# Fitting a helical minibinder to superoxide dismutase

A protein surface that mixes nonpolar and charged groups poses a chemical problem: a binder must displace water from it while compensating any polar atoms that it buries. Here the surface belongs to superoxide dismutase from Terrisporobacter, and the partner is a 79-residue minibinder. Every structure and binding outcome below comes from computation rather than measurement.

Target sequence: MAIIHGNKDNPSIRGEVLFYQLDDGVYIKAYIIGIPDTNSKGEPTKFHGFHIHERGDCTIDKSEDPFPSVGSHFNPNNNIHPFHSGDLPPILSANGIGILSVFTNSFRVIDILERSIILHEDRDDFTSQPSGMSGKKIACGVILPYHY

Starting binder: GRLPISEEMLEDIKEALMELAEDDPEMFVMMYEHYKIFFDELLEELYLEDDEDDYELALFIKNELEKKYNKLKEELRRQ

Computed backbone of the complex, before any changes:
């Protein structure tokens, strides 16, 4: 499970991402609120890049680089974007609420523990390196074990 | 965690995905494969709750998106 928190410019973003280990893959459910309707350039946005990053350090410092310590997309097999193991489908937001249900066999939950999950301000174009031109990181959560 | 879904959110989801289908068909095809899971879960929940109006709306939206998906997937395969 990851608890989602917004960056300095998006303090209203909060939510959760759940990771269920199944026999044949991982089922992911995201529920995030407070997502802005426009990016930092004032352009309308509805799709948001959504990626697992190497390091689970969601520290916000005084720099202009949001979440500077998360590193690159989780990529144990040395692929290119959008085929990193950490590359997930973008989150569609409506009325500030972002939802996603996805199944992936690109990793096990144990492989992603203590890594970060990142929401971006813009959509992933699924071609550009390294992040699909997804724009600034606007929210972060550390992926931790969770027992129901 | 059950997701709170309104009719307005369903209409907005449909509109955004249909716009994506026009602007970037390859991305739409990939997106619908993931959102099909969401619609299948939503329809099951609405059925069990006996929420007929929302069930019919969600089913209509899923079917319209699936028609677009099948058409575009076949067109992209031919390329």
């Amino acid at each position: 499970m990851a608890i989602i928190h917004g960056n300095k410019d998006n303090p209203s973003i909060r939510g959760e991402v759940l990771f269920y280990q199944l026999d044949d893959g991982v089922y992911i459910k995201a529920y995030i609120i407070g997502i802005p309707d426009t990016n930092s350039k004032g352009e309308p946005t509805k799709f948001h890049g959504f990626h697992i990053h190497e390091r689970g350090d969601c520290t916000i410092d005084k720099s202009e680089d949001p979440f500077p310590s998360v590193g690159s997309h989780f990529n144990p097999n040395n692929n290119i974007h959008p085929f990193h193991s950490g590359d997930l489908p973008p989150i569609l937001s409506a009325n500030g609420i972002g939802i996603l249900s996805v199944f992936t066999n690109s990793f096990r939950v144990i492989d992603i523990l203590e890594r970060s999950i990142i929401l971006h301000e813009d959509r992933d174009d699924f071609t550009s390196q390294p992040s699909g031109m997804s724009g600034k990181k606007i929210a972060c959560g550390v992926i931790l074990p969770y027992h129901y | 965690g059950r997701l709170p879904i309104s009719e307005e959110m369903l209409e907005d989801i449909k509109e955004a995905l249909m716009e994506l289908a026009e602007d970037d068909p390859e991305m739409f095809v990939m997106m619908y494969e993931h959102y099909k899971i969401f619609f299948d879960e939503l329809l099951e929940e609405l059925y069990l709750e006996d929420d007929e109006d929302d069930y019919e709306l969600a089913l209509f939206i899923k079917n319209e998106l699936e028609k677009k998906y099948n058409k575009l997937k076949e067109e992209l395969r031919r390329q």

Each variant is built from the baseline, the best design so far, and compared with it. Mutations always refer to the binder.

## The nonpolar faces of helices 1 and 2

M9F/M27Y versus the starting design: stronger predicted binding. The starting design cannot be placed reliably on the target. Now Phe9 in binder helix 1 rests on target Ala94, Ile97 and Ile99. In helix 2, binder Tyr27 meets target Phe47, Arg123 and Phe126 and hydrogen-bonds to the Asp124 backbone. The rings plausibly anchor separate patches, though their contributions cannot be separated. Both are kept.

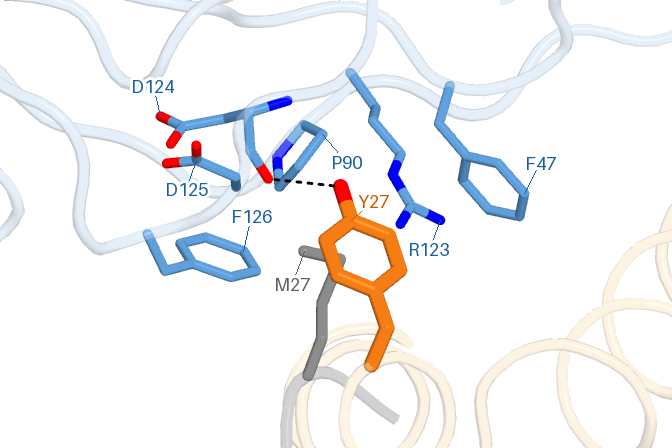
M27Y, with the old side chain gray, the new one orange, and target residues including Phe47, Arg123, Asp124 and Phe126 blue. The close-ups each come from a single predicted structure, whose polar contacts are dashed; the discussion ignores those that don't recur across predictions.

P4G/M30Y leaves the binder's modelled hold on the target tighter. Binder Gly4 gives up most of proline's contact with target Tyr31. Binder Tyr30 retains methionine's contact with target Phe126 and adds Pro89, a natural partner for an aromatic ring. Either mutation may be responsible, and both enter the baseline.

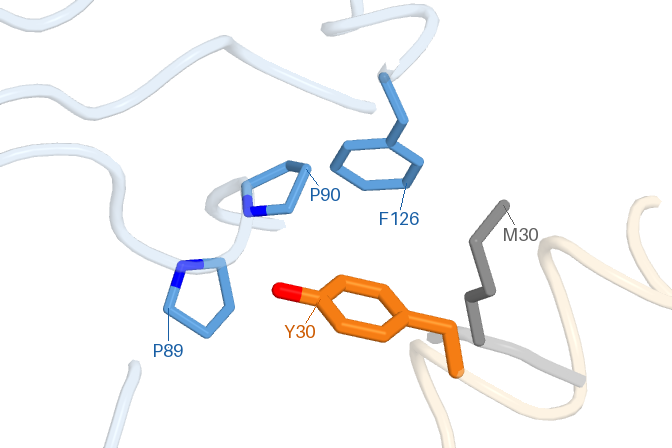
M30Y beside target Pro89, Pro90 and Phe126.

## Polar contacts around the nonpolar patches

What E8P/Y30L/E41T produces is weaker predicted binding. Binder position 8 loses target Asn95, and proline may disturb helix 1. Binder Leu30 misses target Pro89, while binder Thr41 keeps glutamate's hydrogen bond to target Tyr27 but loses the one to Ser101. Any of these could matter, and the baseline stands.

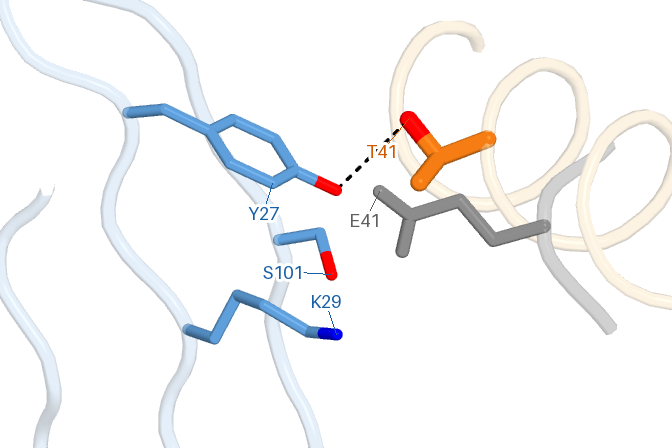
E41T beside target Tyr27, Lys29 and Ser101.

L20E/Y27F is predicted to make the binder neither tighter nor looser than the baseline. Lacking a hydroxyl, binder Phe27 loses the bond to the target Asp124 backbone, but its ring stays well packed. Binder Glu20 retains leucine's contact with target Phe47 and adds a salt bridge to Arg123. The effects may cancel, or both may be small. Neither mutation is kept.

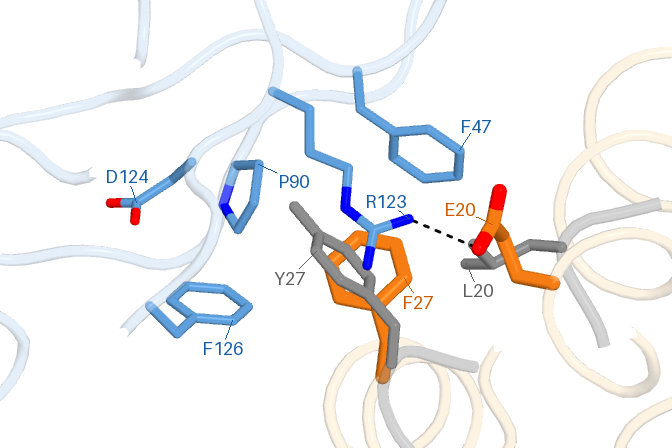
Y27F and L20E among target Phe47, Pro90, Arg123, Asp124 and Phe126.

The L3Y/E8I/Y27M variant binds worse, according to the prediction. Binder Met27 retains target Phe126 but releases Pro90, Arg123 and Asp124, and binder Ile8 loses target Asn95. Binder Tyr3 gains target Ile99 and a hydrogen bond to Lys29, apparently too little compensation. Loss of the ring at position 27 is a plausible cause, and the variant is dropped.

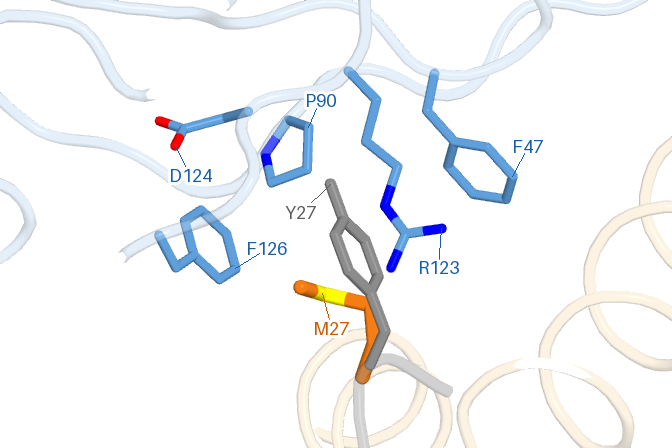
Y27M among target Phe47, Pro90, Arg123, Asp124 and Phe126.

A16N/E19V/E41Q versus the baseline: weaker computed binding. Binder Asn16 adds hydrogen bonds to target Lys46 and the Ser93 backbone. However, binder Val19 cannot keep glutamate's salt bridge to target Lys46, and binder Gln41 loses the hydrogen bonds to target Tyr27 and Ser101. The carboxylates may be worth more than the new bonds, or position 16 may be cramped. The baseline is unchanged.

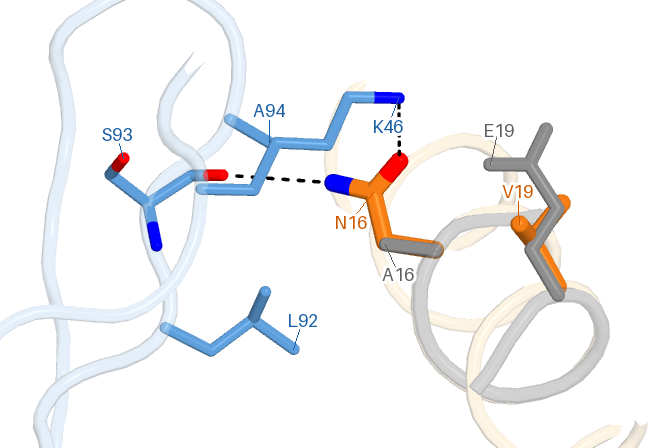
A16N and E19V near target Lys46, Leu92, Ser93 and Ala94.

## The N-terminal loop and the middle of helix 2

L3E/F38W/F60K leaves the predicted hold tighter. Binder Glu3 loses leucine's packing against target Tyr31 but preserves the hydrogen bond from its own backbone. Binder Trp38 lies on target Ile99, as phenylalanine does, and position 60 in helix 3 stays off the interface. With other contacts both gained and lost, no clear explanation emerges. All three mutations are carried forward.

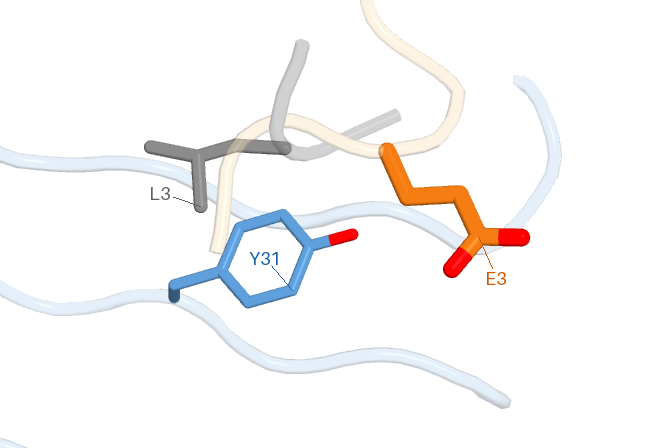
L3E beside target Tyr31.

What Y35E produces is tighter modelled binding. Binder Tyr35 hydrogen-bonds to the target backbone at Pro90, Leu92 and Ile99, whereas glutamate merely rests against Leu92. These local losses do not explain the gain. Elsewhere, binder Arg2 and Ile5 pick up target Tyr31 and Ile99, respectively, so removing the bulky ring may let the binder settle differently. Glu35 joins the baseline.

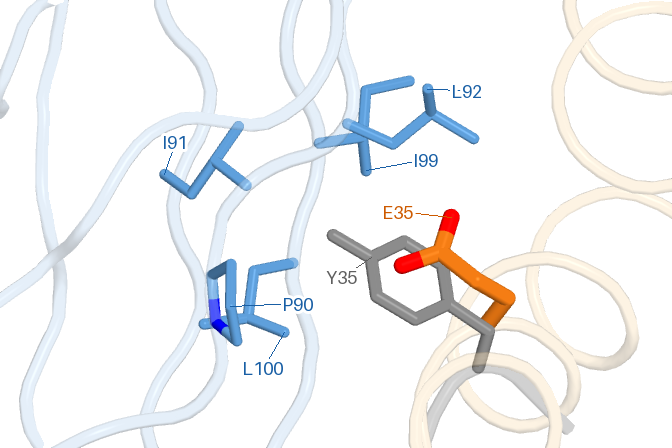
Y35E near target Pro90, Leu92, Ile99 and Leu100.

## The edges of the interface

L20E/K67E likely leaves predicted binding neither tighter nor looser. Binder Glu20 still contacts target Phe47 and forms salt bridges with Lys46 and Arg123, while binder position 67 remains out of contact. The cost of stripping water from these charges may offset their attraction. Neither mutation is adopted.

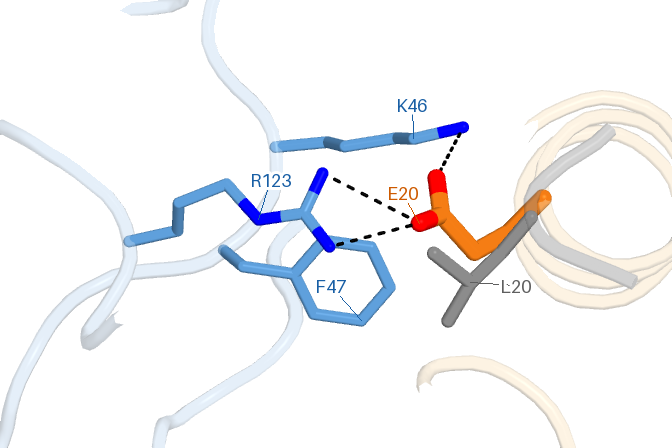
L20E with target Lys46, Phe47 and Arg123.

The E8Y/I37V variant is expected to bind worse. Binder Tyr8 only grazes target Asn95, against which glutamate packs. Binder Val37 keeps isoleucine's partners, target Tyr27 and Ser101, but offers less nonpolar surface. Either change could loosen the fit, and both are discarded.

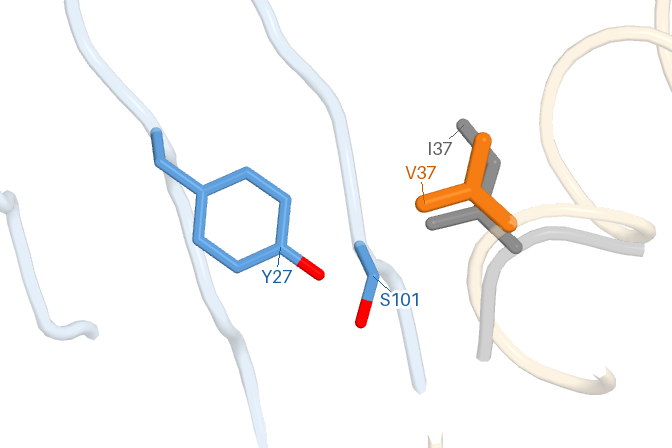
I37V beside target Tyr27 and Ser101.

## Along the target loops at Phe47 and Leu92

E8D/I13V/M31A versus the baseline: far weaker predicted binding. Each mutation shortens a side chain. Binder Asp8 loses target Asn95, and binder Val13 keeps target Leu92 but loses Ala94. Binder Ala31 scarcely reaches target Phe47, whereas methionine covers both Phe47 and Pro90. The packing losses probably accumulate, and the baseline stays.

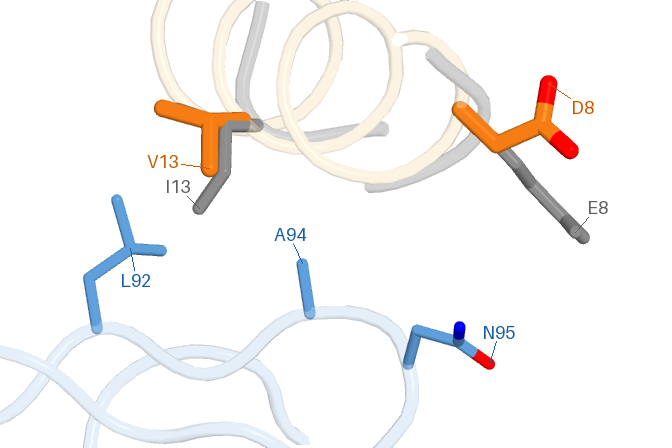
I13V and E8D near target Leu92, Ala94 and Asn95.

A16I leaves the computed hold far looser. Binder Ala16 lies just within reach of target Lys46, Phe47 and Leu92, and with isoleucine no reliable bound arrangement emerges. A bulky, branched side chain probably cannot fit, so light contact need not mean spare room. Alanine is retained.

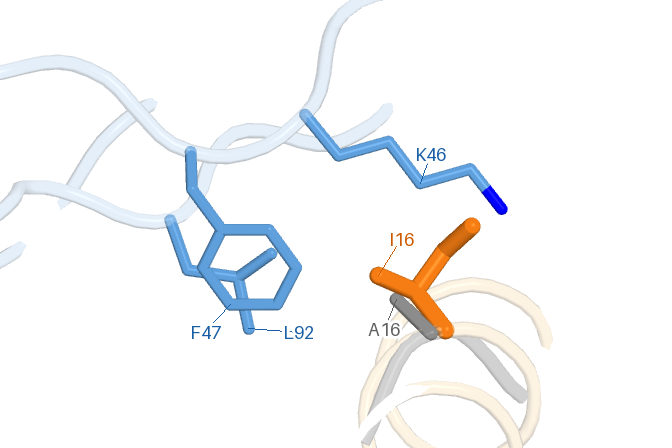
A16I laid onto the baseline's pose, with target Lys46, Phe47 and Leu92.

What M31A alone produces is weaker predicted binding. Binder position 31 again loses target Pro90 and most of its contact with Phe47. This isolates the value of methionine, whose flexible chain presumably fills the space between those rings. The penalty is smaller than for E8D/I13V/M31A, suggesting that E8D, I13V or both add to that loss. Met31 stays.

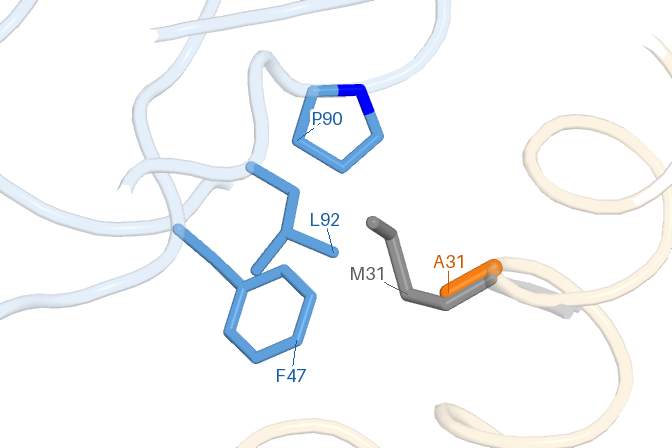
M31A among target Phe47, Pro90 and Leu92.

D12K/M31G is predicted to make a far looser binder. Binder Lys12 gains a hydrogen bond to target Asn95, which aspartate only brushes, but binder Gly31 loses target Phe47 and Pro90 altogether. Given the alanine result and its own poor helix-forming tendency, glycine is the likelier cause. The variant is set aside.

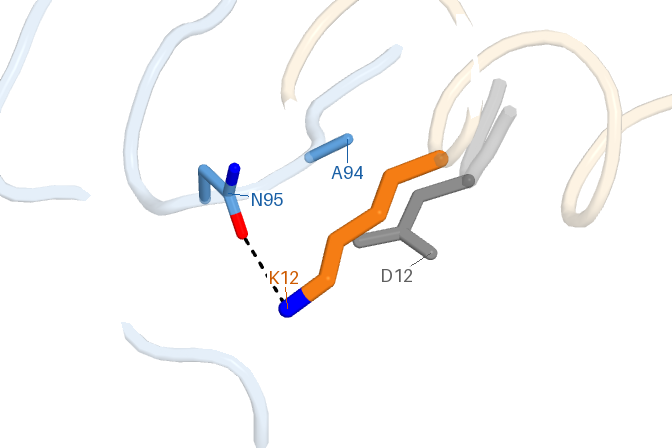
D12K beside target Ala94 and Asn95.

The E3D/I13K variant binds worse in the model. Binder Asp3 preserves the backbone hydrogen bond to target Tyr31, while binder Lys13 only skims target Leu92 and Ala94, where isoleucine packs. A charged side chain probably suits this nonpolar patch poorly. Neither mutation is kept.

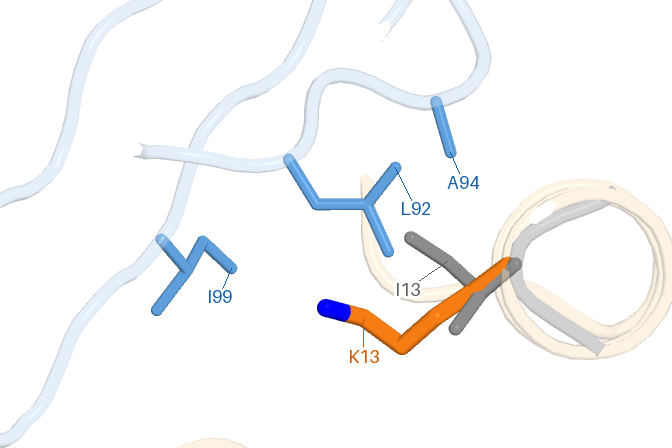
I13K near target Leu92, Ala94 and Ile99.

D12K/K71E versus the baseline: stronger predicted binding. Longer than aspartate, binder Lys12 lies against target Ala94 and Asn95 and hydrogen-bonds to the latter. Binder position 71 makes no lasting contact before or after, so lysine is the likelier contributor, although an indirect effect of K71E remains possible. Both are kept.

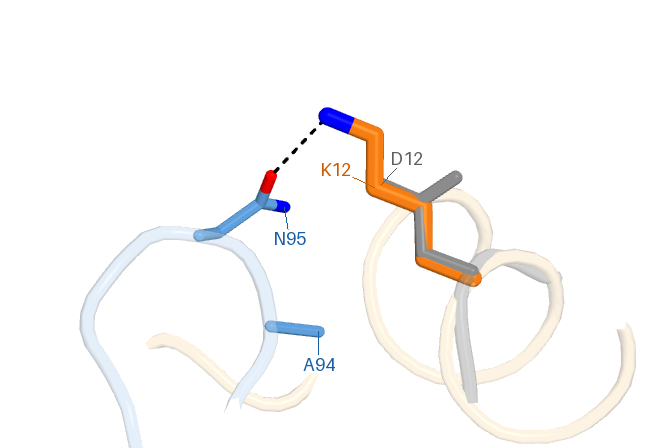
D12K with target Ala94 and Asn95.

## The interface as a whole

The best design carries L3E/P4G/M9F/D12K/M27Y/M30Y/Y35E/F38W/F60K/K71E. Its interface is confidently modelled, and it is predicted to bind far better than the starting design.

Final binder: GREGISEEFLEKIKEALMELAEDDPEYFVYMYEHEKIWFDELLEELYLEDDEDDYELALKIKNELEKKYNELKEELRRQ

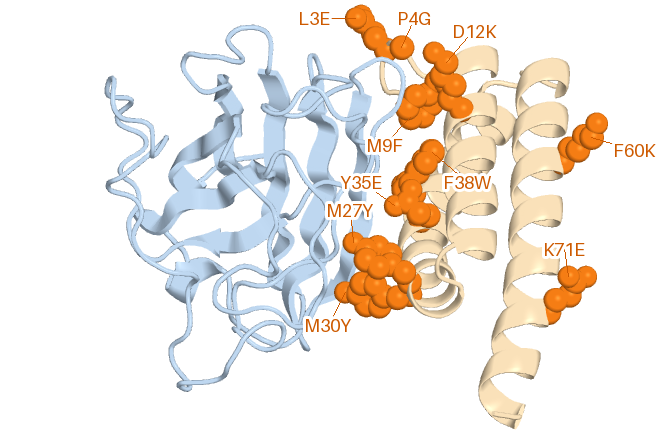
The whole final complex, with the target pale blue, the binder pale orange and side chains that differ from the start as orange spheres.

The predictions favor aromatic rings at binder position 9, over target Ala94, Ile97 and Ile99, and at positions 27 and 30, around target Pro89, Pro90 and Phe126. Between these patches they favor nonpolar packing, with binder Ile13 on target Leu92 and Ala94 and binder Met31 on target Phe47 and Pro90. Binder position 16 does best small, and position 35 does better with glutamate than with tyrosine. Binder Ile37 and Trp38 cover the target's strands.

The favored polar contacts join binder Glu8 and Lys12 to target Asn95, binder Glu19 to target Lys46, and binder Glu41 to target Tyr27 and Ser101. Only the preferences at positions 16, 31 and 35 rest on single mutations, so the others are less certain.

In the binder, the predictions argue against bulk at position 16, truncation at 31, charge at 13 and loss of the rings at 27 or 30. Extra salt bridges from position 20 bring no evident predicted gain, which suggests that this site rewards fit more reliably than added polar bonds.